# Antibody recognition of a YdhG-like domain

The target is a YdhG-like domain-containing protein from Clostridia.

Target sequence: MGAASVPEYVASLNEEQQRHIRAFIGFMNTEFPQLTNKISFSMPMWLVGKKMNEGYVAISAAKNHFSIHFSDEAFLNGLAESLPACKKGKRCINIKYGDEKSLHVVEESISDFLKLYHS

Starting antibody Fv, with heavy (HC) and light (LC) chains each numbered sequentially: VH: QVQLVQSGAEVKKPGASVKVSCKASGYNSEFILVSWVRQAPGQGIEWMGWIVILNGKTNYAQKVQGRVTMTTDRSTSTAYMDLRSLRSDDTAVYYCARVYIFALSGGGYFYYIDVWGQGTTVTVSS VL: DVVMTQSPLSLPVTLGQPASISCRSSQSLLHSNGYNYLNWFQQRPGQSPRRLIYKASDRVSGVPDRFSGSGSGTDFTLKISRVEAEDVGFYYCMQSLHSPPTFGGGTKVEIK

Backbone model:
């Protein structure tokens, strides 16, 4: 439960989960190498600014989906409007494993959002 | 919750300029993109442009390009819209709104507005 | 730009009776993802606009169920099943799919 590092978190996952989580981590680290990726609230998290209220993106694996978490609730509400196949949680959006179409929309939206506010 | 509070009504002569303010308050987030729109009497709402409060990046509508300057004061979370060379057809209620832009699968984008200012009436009369 | 045409421009209604507002778009608002990117906003006298309906038919959380949206492609309708005094004000449709986003001219709802 309490993985101390991102590699430890990923190592605790099954093969399908690892594949999807590694792919998202790769996307974030390639697109935003300036952001620090570390464990927070028991999941891999990127702080977008210096403080939590300046923003974060995080990812967690569940049995049948992975969840992408955002600090900005309005961003999530709008993102959910673009994704008919995904369910929105309070501070996350759930993407089924293998749903590459939804994942690409999320990745493009994250990229546009972060570049607009933090480039 | 985020609230957007705008400056008060203005009466101007043709050729003057006006500067409208829009202060974000309540929930302090640096993730604020402010769009400016306006509505002339009896007309639809017209998009003027947007600005990011954090870094001052702007995008202006073609119709007002060259006459508008949007700026920010990050320390007060305030956006400003300065419209110059006023004409009688600039008489309108001016609104600021918080906006997000999202990509869509299959191409294109959509625009999401979550909160609006109360509006600022600008009257341009000779 | 996409033209949004609302009708009627003025809508006097009797309290407790239904009201219906039409909106037509010069271009389709139906995306290949199956959603129509049409929004309805309400502006009460002296207040800021608020979003009532998104994706043509989905109510924003906290919006009373007497408000309903319908339509697809280019033709959309907002209905108020039983008008209340607090429903007085302007109603706007807005397309959010095409750049720039554009609004209808508005419909003024009044109690007669």
């Amino acid at each position: 439960m309490g993985a101390a590092s991102v590699p430890e978190y990923v190592a605790s996952l099954n093969e399908e989960q690892q594949r999807h989580i590694r792919a998202f981590i790769g996307f974030m680290n390639t697109e935003f190498p300036q952001l620090t990726n570390k464990i927070s609230f028991s999941m891999p998290m990127w702080l977008v600014g210096k403080k939590m209220n300046e923003g974060y993106v995080a990812i967690s694996a569940a049995k049948n989906h992975f969840s992408i978490h955002f600090s900005d609730e309005a961003f999530l509400n709008g993102l959910a409007e673009s994704l008919p196949a995904c369910k929105k949680g309070k501070r996350c959006i759930n993407i089924k494993y293998g749903d590459e179409k939804s994942l690409h929309v999320v990745e493009e939206s994250i990229s546009d959002f972060l570049k607009l506010y933090h480039s | 919750q985020v609230q957007l509070v705008q400056s008060g009504a203005e009466v101007k002569k043709p050729g003057a300029s006006v500067k409208v303010s829009c202060k974000a308050s309540g929930y302090n987030s640096e993730f604020i993109l402010v769009s400016w729109v306006r509505q002339a009497p009896g007309q639809g709402i017209e998009w003027m442009g947007w600005i990011v409060i954090l870094n001052g990046k702007t995008n202006y509508a073609q119709k007002v390009q060259g006459r508008v300057t949007m700026t920010t004061d990050r320390s007060t979370s305030t956006a400003y819209m300065d419209l110059r060379s006023l004409r009688s057809d600039d008489t309108a209620v001016y609104y600021c709104a918080r906006v997000y832009i999202f990509a869509l699968s299959g191409g294109g984008y959509f625009y999401y507005i979550d909160v609006w200012g109360q509006g600022t009436t600008v009257t341009v009369s000779s | 730009d996409v033209v949004m045409t609302q009708s009627p421009l003025s809508l006097p209604v009797t309290l407790g009776q239904p009201a219906s507002i039409s909106c037509r778009s010069s271009q389709s608002l139906l995306h290949s993802n199956g959603y129509n990117y049409l929004n309805w906003f309400q502006q009460r006298p002296g207040q800021s606009p608020r979003r009532l309906i998104y994706k043509a038919s989905d109510r924003v959380s906290g919006v009373p169920d007497r408000f309903s949206g319908s339509g697809s492609g280019t033709d959309f309708t907002l209905k108020i099943s039983r008008v209340e005094a607090e429903d007085v004000g302007f109603y706007y449709c807005m397309q959010s799919l095409h750049s720039p986003p554009t609004f209808g001219g508005g419909t003024k709802v009044e109690i007669k």

Every structure and every effect on binding described here is a computed prediction, not a measurement.

## 1. HC Y100K

For the HC Y100K variant, binding is predicted to deteriorate. The mutation trades an aromatic ring in CDR-H3 for a flexible cation. Neither this candidate nor the starting design, which remains the current lead, is placed reliably on the target, so contacts cannot explain the loss.

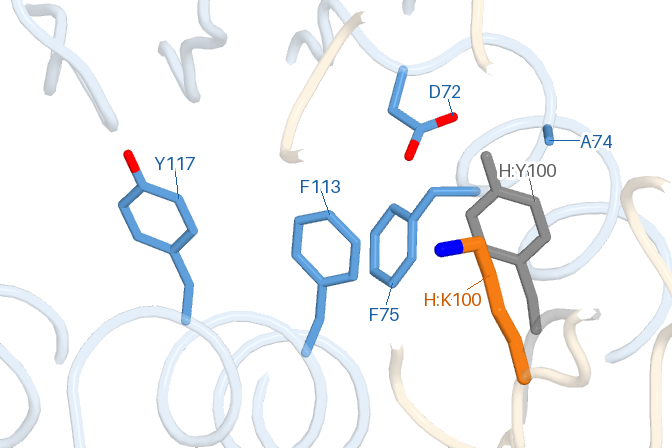
HC Y100K, with the old side chain gray, the new one orange, and target residues including Asp72, Phe75 and Phe113 blue. Each close-up shows one of several predicted models, with close polar atoms joined by dashes; the text follows the consensus of the predictions, so the two can differ.

## 2. HC R98E

With HC R98E in place, the binder is expected to underperform the current lead. The charge at the base of CDR-H3 reverses from positive to negative, but the binding geometry stays too uncertain to identify a partner.

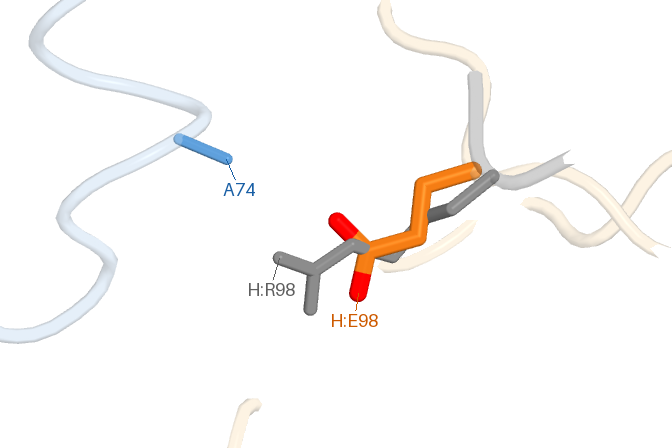
HC R98E beside target Ala74.

## 3. HC V52L and HC Y100H

Applied together, HC V52L and Y100H yield a looser predicted binder. CDR-H2 gains a longer aliphatic side chain, and CDR-H3 a smaller, more polar ring. No dependable contacts emerge, and the two effects cannot be separated.

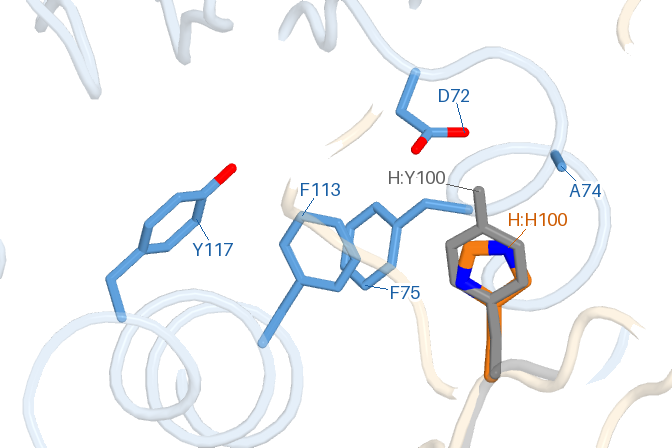
HC Y100H with target Asp72, Ala74, Phe75, Phe113 and Tyr117.

## 4. HC F102P

Think of HC F102P as a predicted downgrade to binding. Proline removes an aromatic surface from CDR-H3 and restricts its backbone. Either could matter, and the unsettled complex does not show which.

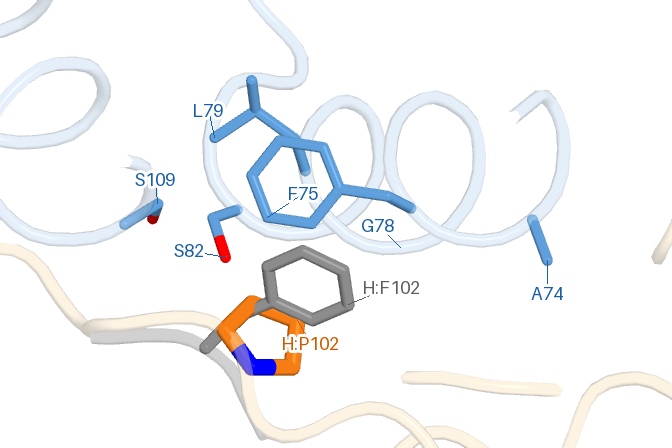
HC F102P with target residues including Phe75, Gly78 and Leu79.

## 5. HC L33F

The mutation is HC L33F, and the computed verdict is roughly neutral for binding. The leucine in CDR-H1 has no assignable contacts, whereas phenylalanine rests against target Phe113 and Leu116. This hydrophobic pairing is plausible but brings no clear advantage, so it is not kept.

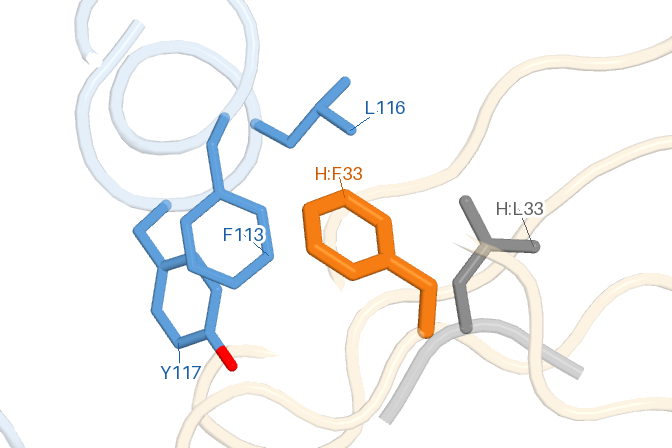
HC L33F with target Phe113, Leu116 and Tyr117.

## 6. HC Y100R

When HC Y100R is modeled, the complex is destabilized. Arginine offers a flat guanidinium group that can stack, yet like lysine it fails to replace tyrosine. An uncharged ring may be preferable here, though there is no trustworthy geometry to confirm it.

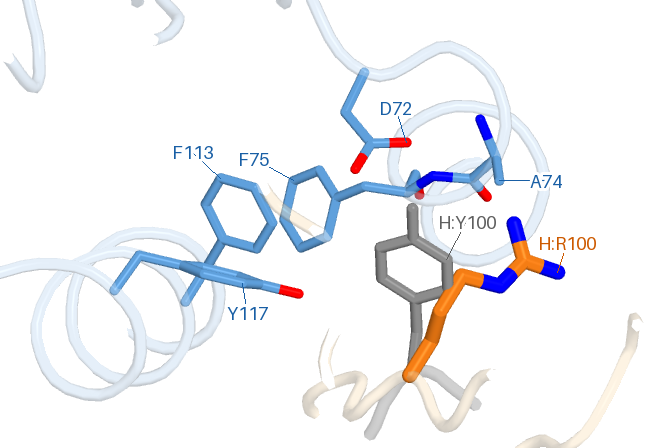
HC Y100R with target residues including Asp72, Phe75 and Phe113.

## 7. HC N55T

For the HC N55T variant, predicted binding persists essentially unchanged. The CDR-H2 asparagine has no defined partner in the current lead, while threonine lies against target Tyr117. This exchange of small polar residues is not carried forward.

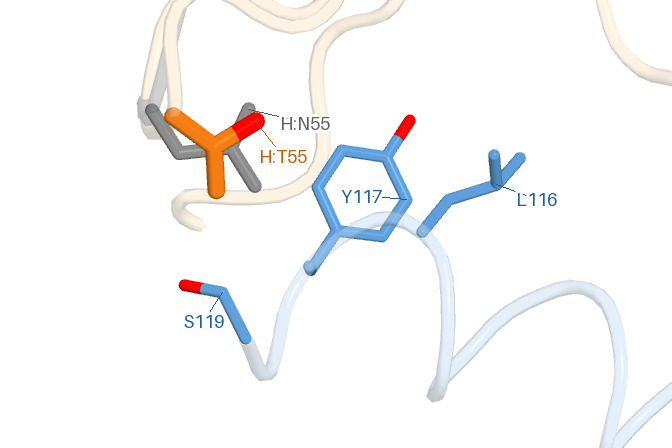
HC N55T with target Leu116, Tyr117 and Ser119.

## 8. HC Y100D and HC F102I

With HC Y100D and F102I in place, the binder is predicted to underperform the current lead. CDR-H3 gives up two aromatic rings for a short acid and a branched hydrocarbon. Its placement remains doubtful, and neither mutation can be blamed alone.

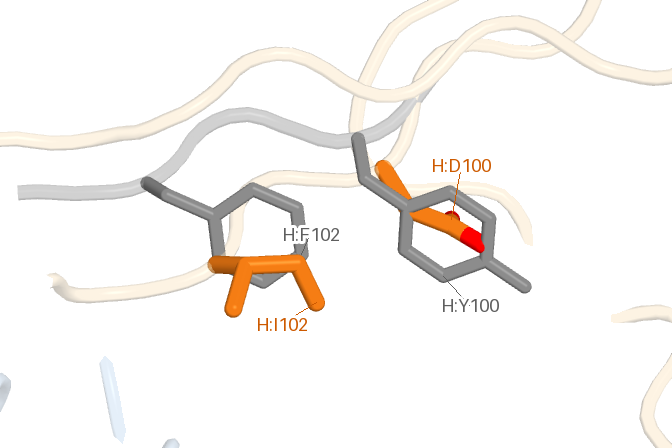
HC Y100D and F102I, with the old binder laid onto the new pose and no target residue near enough to draw.

## 9. HC Y100E

HC Y100E, applied to the current lead, yields a looser binder in the model, again without interpretable contacts. Since both positive and negative replacements fare poorly, losing tyrosine probably matters more than the sign of the charge.

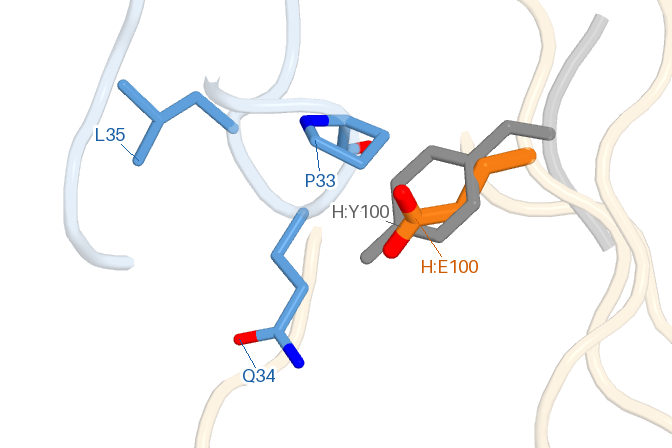
HC Y100E with target Pro33, Gln34 and Leu35, the old binder superimposed on the new pose.

## 10. HC L54Q

Think of HC L54Q as a predicted upgrade to binding. The leucine version has no settled orientation, whereas the new CDR-H2 glutamine sits against target Tyr117. An amide may suit a partly exposed site beside that ring, although this contact alone does not explain the gain. The candidate becomes the current lead.

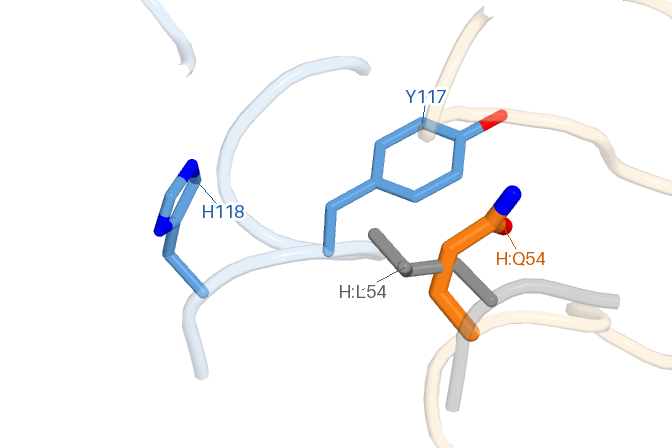
HC L54Q with target Tyr117 and His118.

## 11. HC F110I

For HC F110I, the computed verdict is strongly destabilizing. In the current lead, HC Phe110 of CDR-H3 lies across target Glu81 and Ser82; with isoleucine, the antibody can no longer be placed reliably. A shorter, β-branched side chain may fail to reach this helix or may distort the loop.

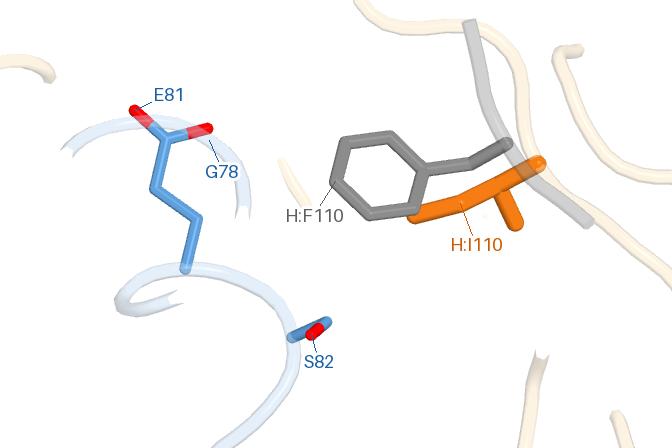
HC F110I with target Gly78, Glu81 and Ser82.

## 12. HC F110P and HC Y112S

When HC F110P and Y112S are modeled together, the complex is greatly destabilized. In the current lead, HC Phe110 covers target Glu81 and Ser82, and HC Tyr112 covers target Asn77, Gly78 and Glu81. The candidate has no well-defined binding mode. Its two small residues probably leave this helical surface uncovered, though their separate contributions are unknown.

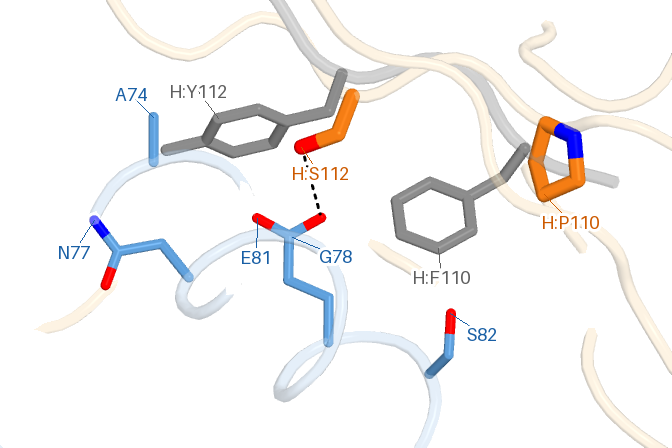
HC F110P and Y112S with target residues including Asn77, Gly78, Glu81 and Ser82.

## 13. HC Y109R

For the HC Y109R variant, predicted binding improves greatly. The CDR-H3 tyrosine hydrogen-bonds to target Asp112. Arginine instead lies along target Glu108 and forms salt bridges with both Glu108 and Asp112. These acids sit one helical turn apart, so a long cation that spans them is the likely source of the gain. The candidate, which retains HC L54Q, becomes the current lead.

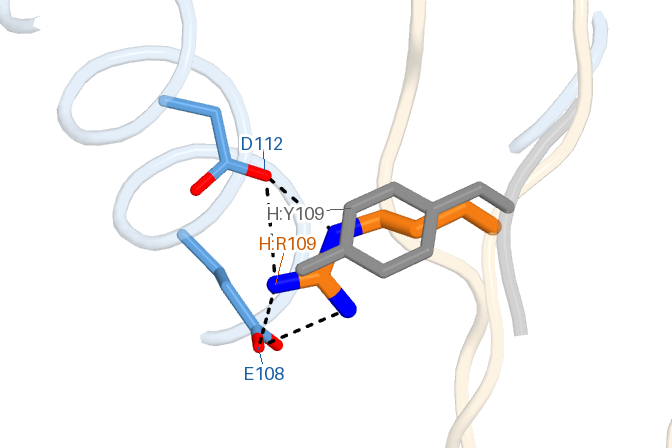
HC Y109R with target Glu108 and Asp112.

## 14. HC F31L

With HC F31L in place, the binder roughly matches the current lead in predicted binding. The CDR-H1 phenylalanine contacts target Val48, Phe113 and Tyr117, and its backbone hydrogen-bonds to Tyr117. Leucine keeps both aromatic partners and exchanges Val48 for Leu116, while the hydrogen bond disappears and HC Val52 loses touch with target Tyr117. This patch seems to accept more than one hydrophobic shape. The mutation is not kept.

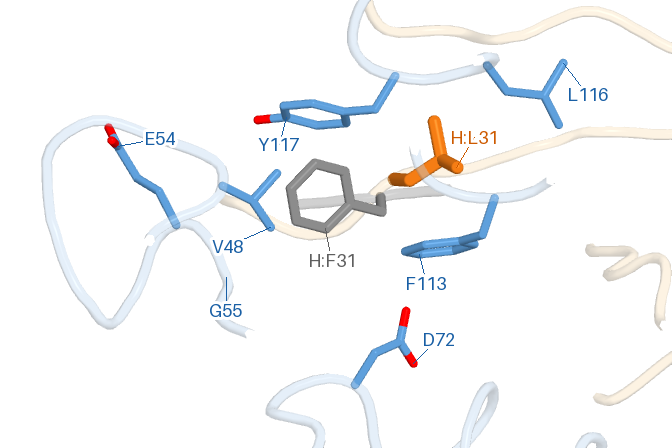
HC F31L with target residues including Val48, Phe113, Leu116 and Tyr117.

## 15. HC F102Y

HC F102Y, applied to the current lead, yields a looser predicted binder. Both rings contact target Phe75, Gly78 and Leu79, and tyrosine adds a hydrogen bond to the Phe75 backbone. Elsewhere, HC Lys57 loses its hydrogen bond to target Ser119, and HC Arg109 its packing against target Glu108. Accommodating a hydroxyl on this nonpolar surface may cost more than the new bond returns.

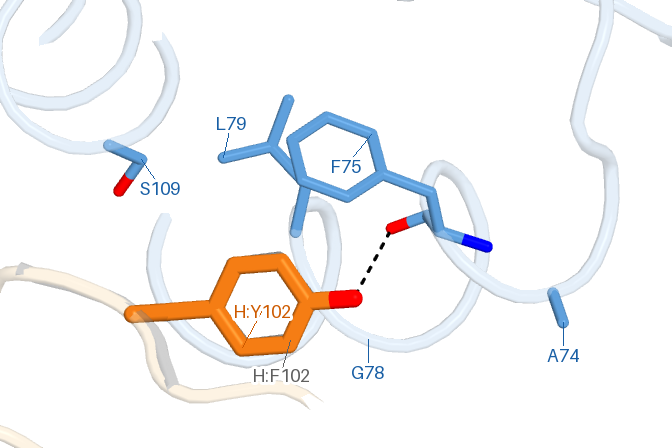
HC F102Y with target residues including Phe75, Gly78 and Leu79.

## 16. HC S29F and LC Y35I

Think of HC S29F with LC Y35I as about neutral for predicted binding. In CDR-H1, serine only grazes target Asp72, whereas phenylalanine meets Val48, Asp72 and Phe113. In CDR-L1, isoleucine preserves tyrosine's contact with target Pro84.

HC Tyr27 also reaches target Asn53, but HC Lys57 loses its hydrogen bond to target Ser119, and HC Tyr100 its packing against target Asp72. Gains and losses may cancel, and neither mutation is retained.

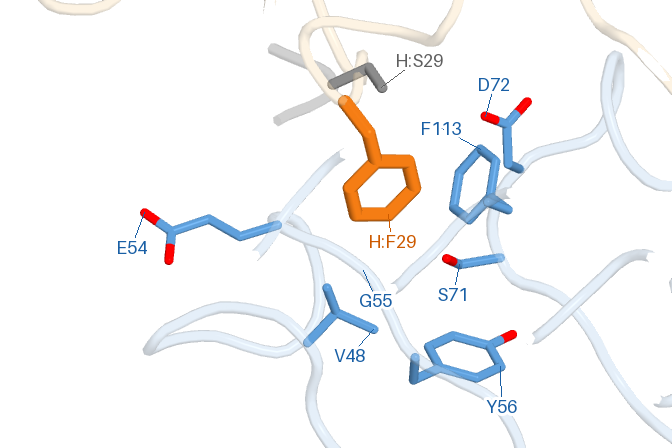
HC S29F with target residues including Val48, Asp72 and Phe113, the old binder overlaid on the new pose.

## 17. HC F31I and HC F110R

The mutations are HC F31I and F110R, and the computed verdict is stabilizing. HC Ile31 keeps target Phe113 and Tyr117 and adds Leu114 and Leu116, giving up Val48 and the backbone hydrogen bond to Tyr117. Where HC Phe110 simply rests on target Glu81 and Ser82, arginine forms a salt bridge with Glu81 and hydrogen bonds to Ser82 and the Gly78 backbone.

Nearby, HC Ala103 now touches target Val105 and hydrogen-bonds through its own backbone to target Ser82, while LC Lys55 bonds to the backbone of target Glu81. Packing is lost between HC Val52 and target Tyr117, and between HC Arg109 and target Glu108. Both new side chains appear to suit their surroundings, so the credit stays with the pair, and both are kept.

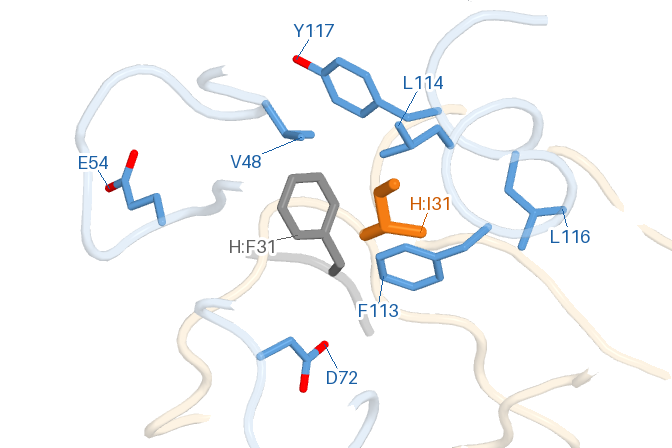
HC F31I with target residues including Phe113, Leu114, Leu116 and Tyr117.

## What the target asks of a binder

The best design carries HC F31I, L54Q, Y109R and F110R. It is predicted to bind far better than the start, through a confidently modeled interface.

Final sequence: VH: QVQLVQSGAEVKKPGASVKVSCKASGYNSEIILVSWVRQAPGQGIEWMGWIVIQNGKTNYAQKVQGRVTMTTDRSTSTAYMDLRSLRSDDTAVYYCARVYIFALSGGGRRYYIDVWGQGTTVTVSS VL: DVVMTQSPLSLPVTLGQPASISCRSSQSLLHSNGYNYLNWFQQRPGQSPRRLIYKASDRVSGVPDRFSGSGSGTDFTLKISRVEAEDVGFYYCMQSLHSPPTFGGGTKVEIK

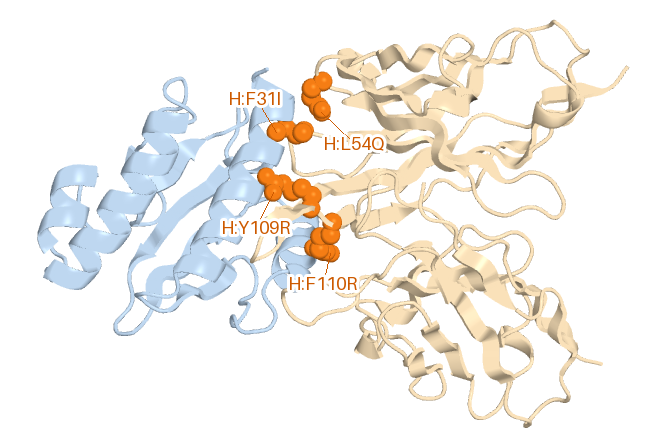
The whole final complex, with the target pale blue, the binder pale orange and side chains that differ from the start as orange spheres.

The predictions favor long cations in CDR-H3 facing the target's acidic helical surfaces. HC Arg109, bridging target Glu108 and Asp112, has the clearest support. HC Arg110, tested only in a pair, joins LC Arg51 at target Glu81. HC Arg98 pairs with target Asp72 in a loop, which may explain why glutamate is disfavored at HC position 98.

They also favor aromatic rings on the neighboring nonpolar surface. In the final complex, HC Tyr100 contacts target Ala74, Phe75 and Phe113 while hydrogen-bonding to Asp72, a dual role its replacements probably cannot fill. HC Phe102 covers target Phe75, Gly78 and Leu79. The target patch around Phe113, Leu116 and Tyr117 suits a hydrophobic residue at HC position 31, supported by HC Trp50 and Val52, with glutamine preferred to leucine at HC position 54.

On the HC, the predictions argue against an acid at position 98, either charge at 100, proline or tyrosine at 102, and a shorter nonpolar side chain at 110. Nor do they reward every added contact, since a new hydrogen bond or a larger ring can come with losses elsewhere in the interface.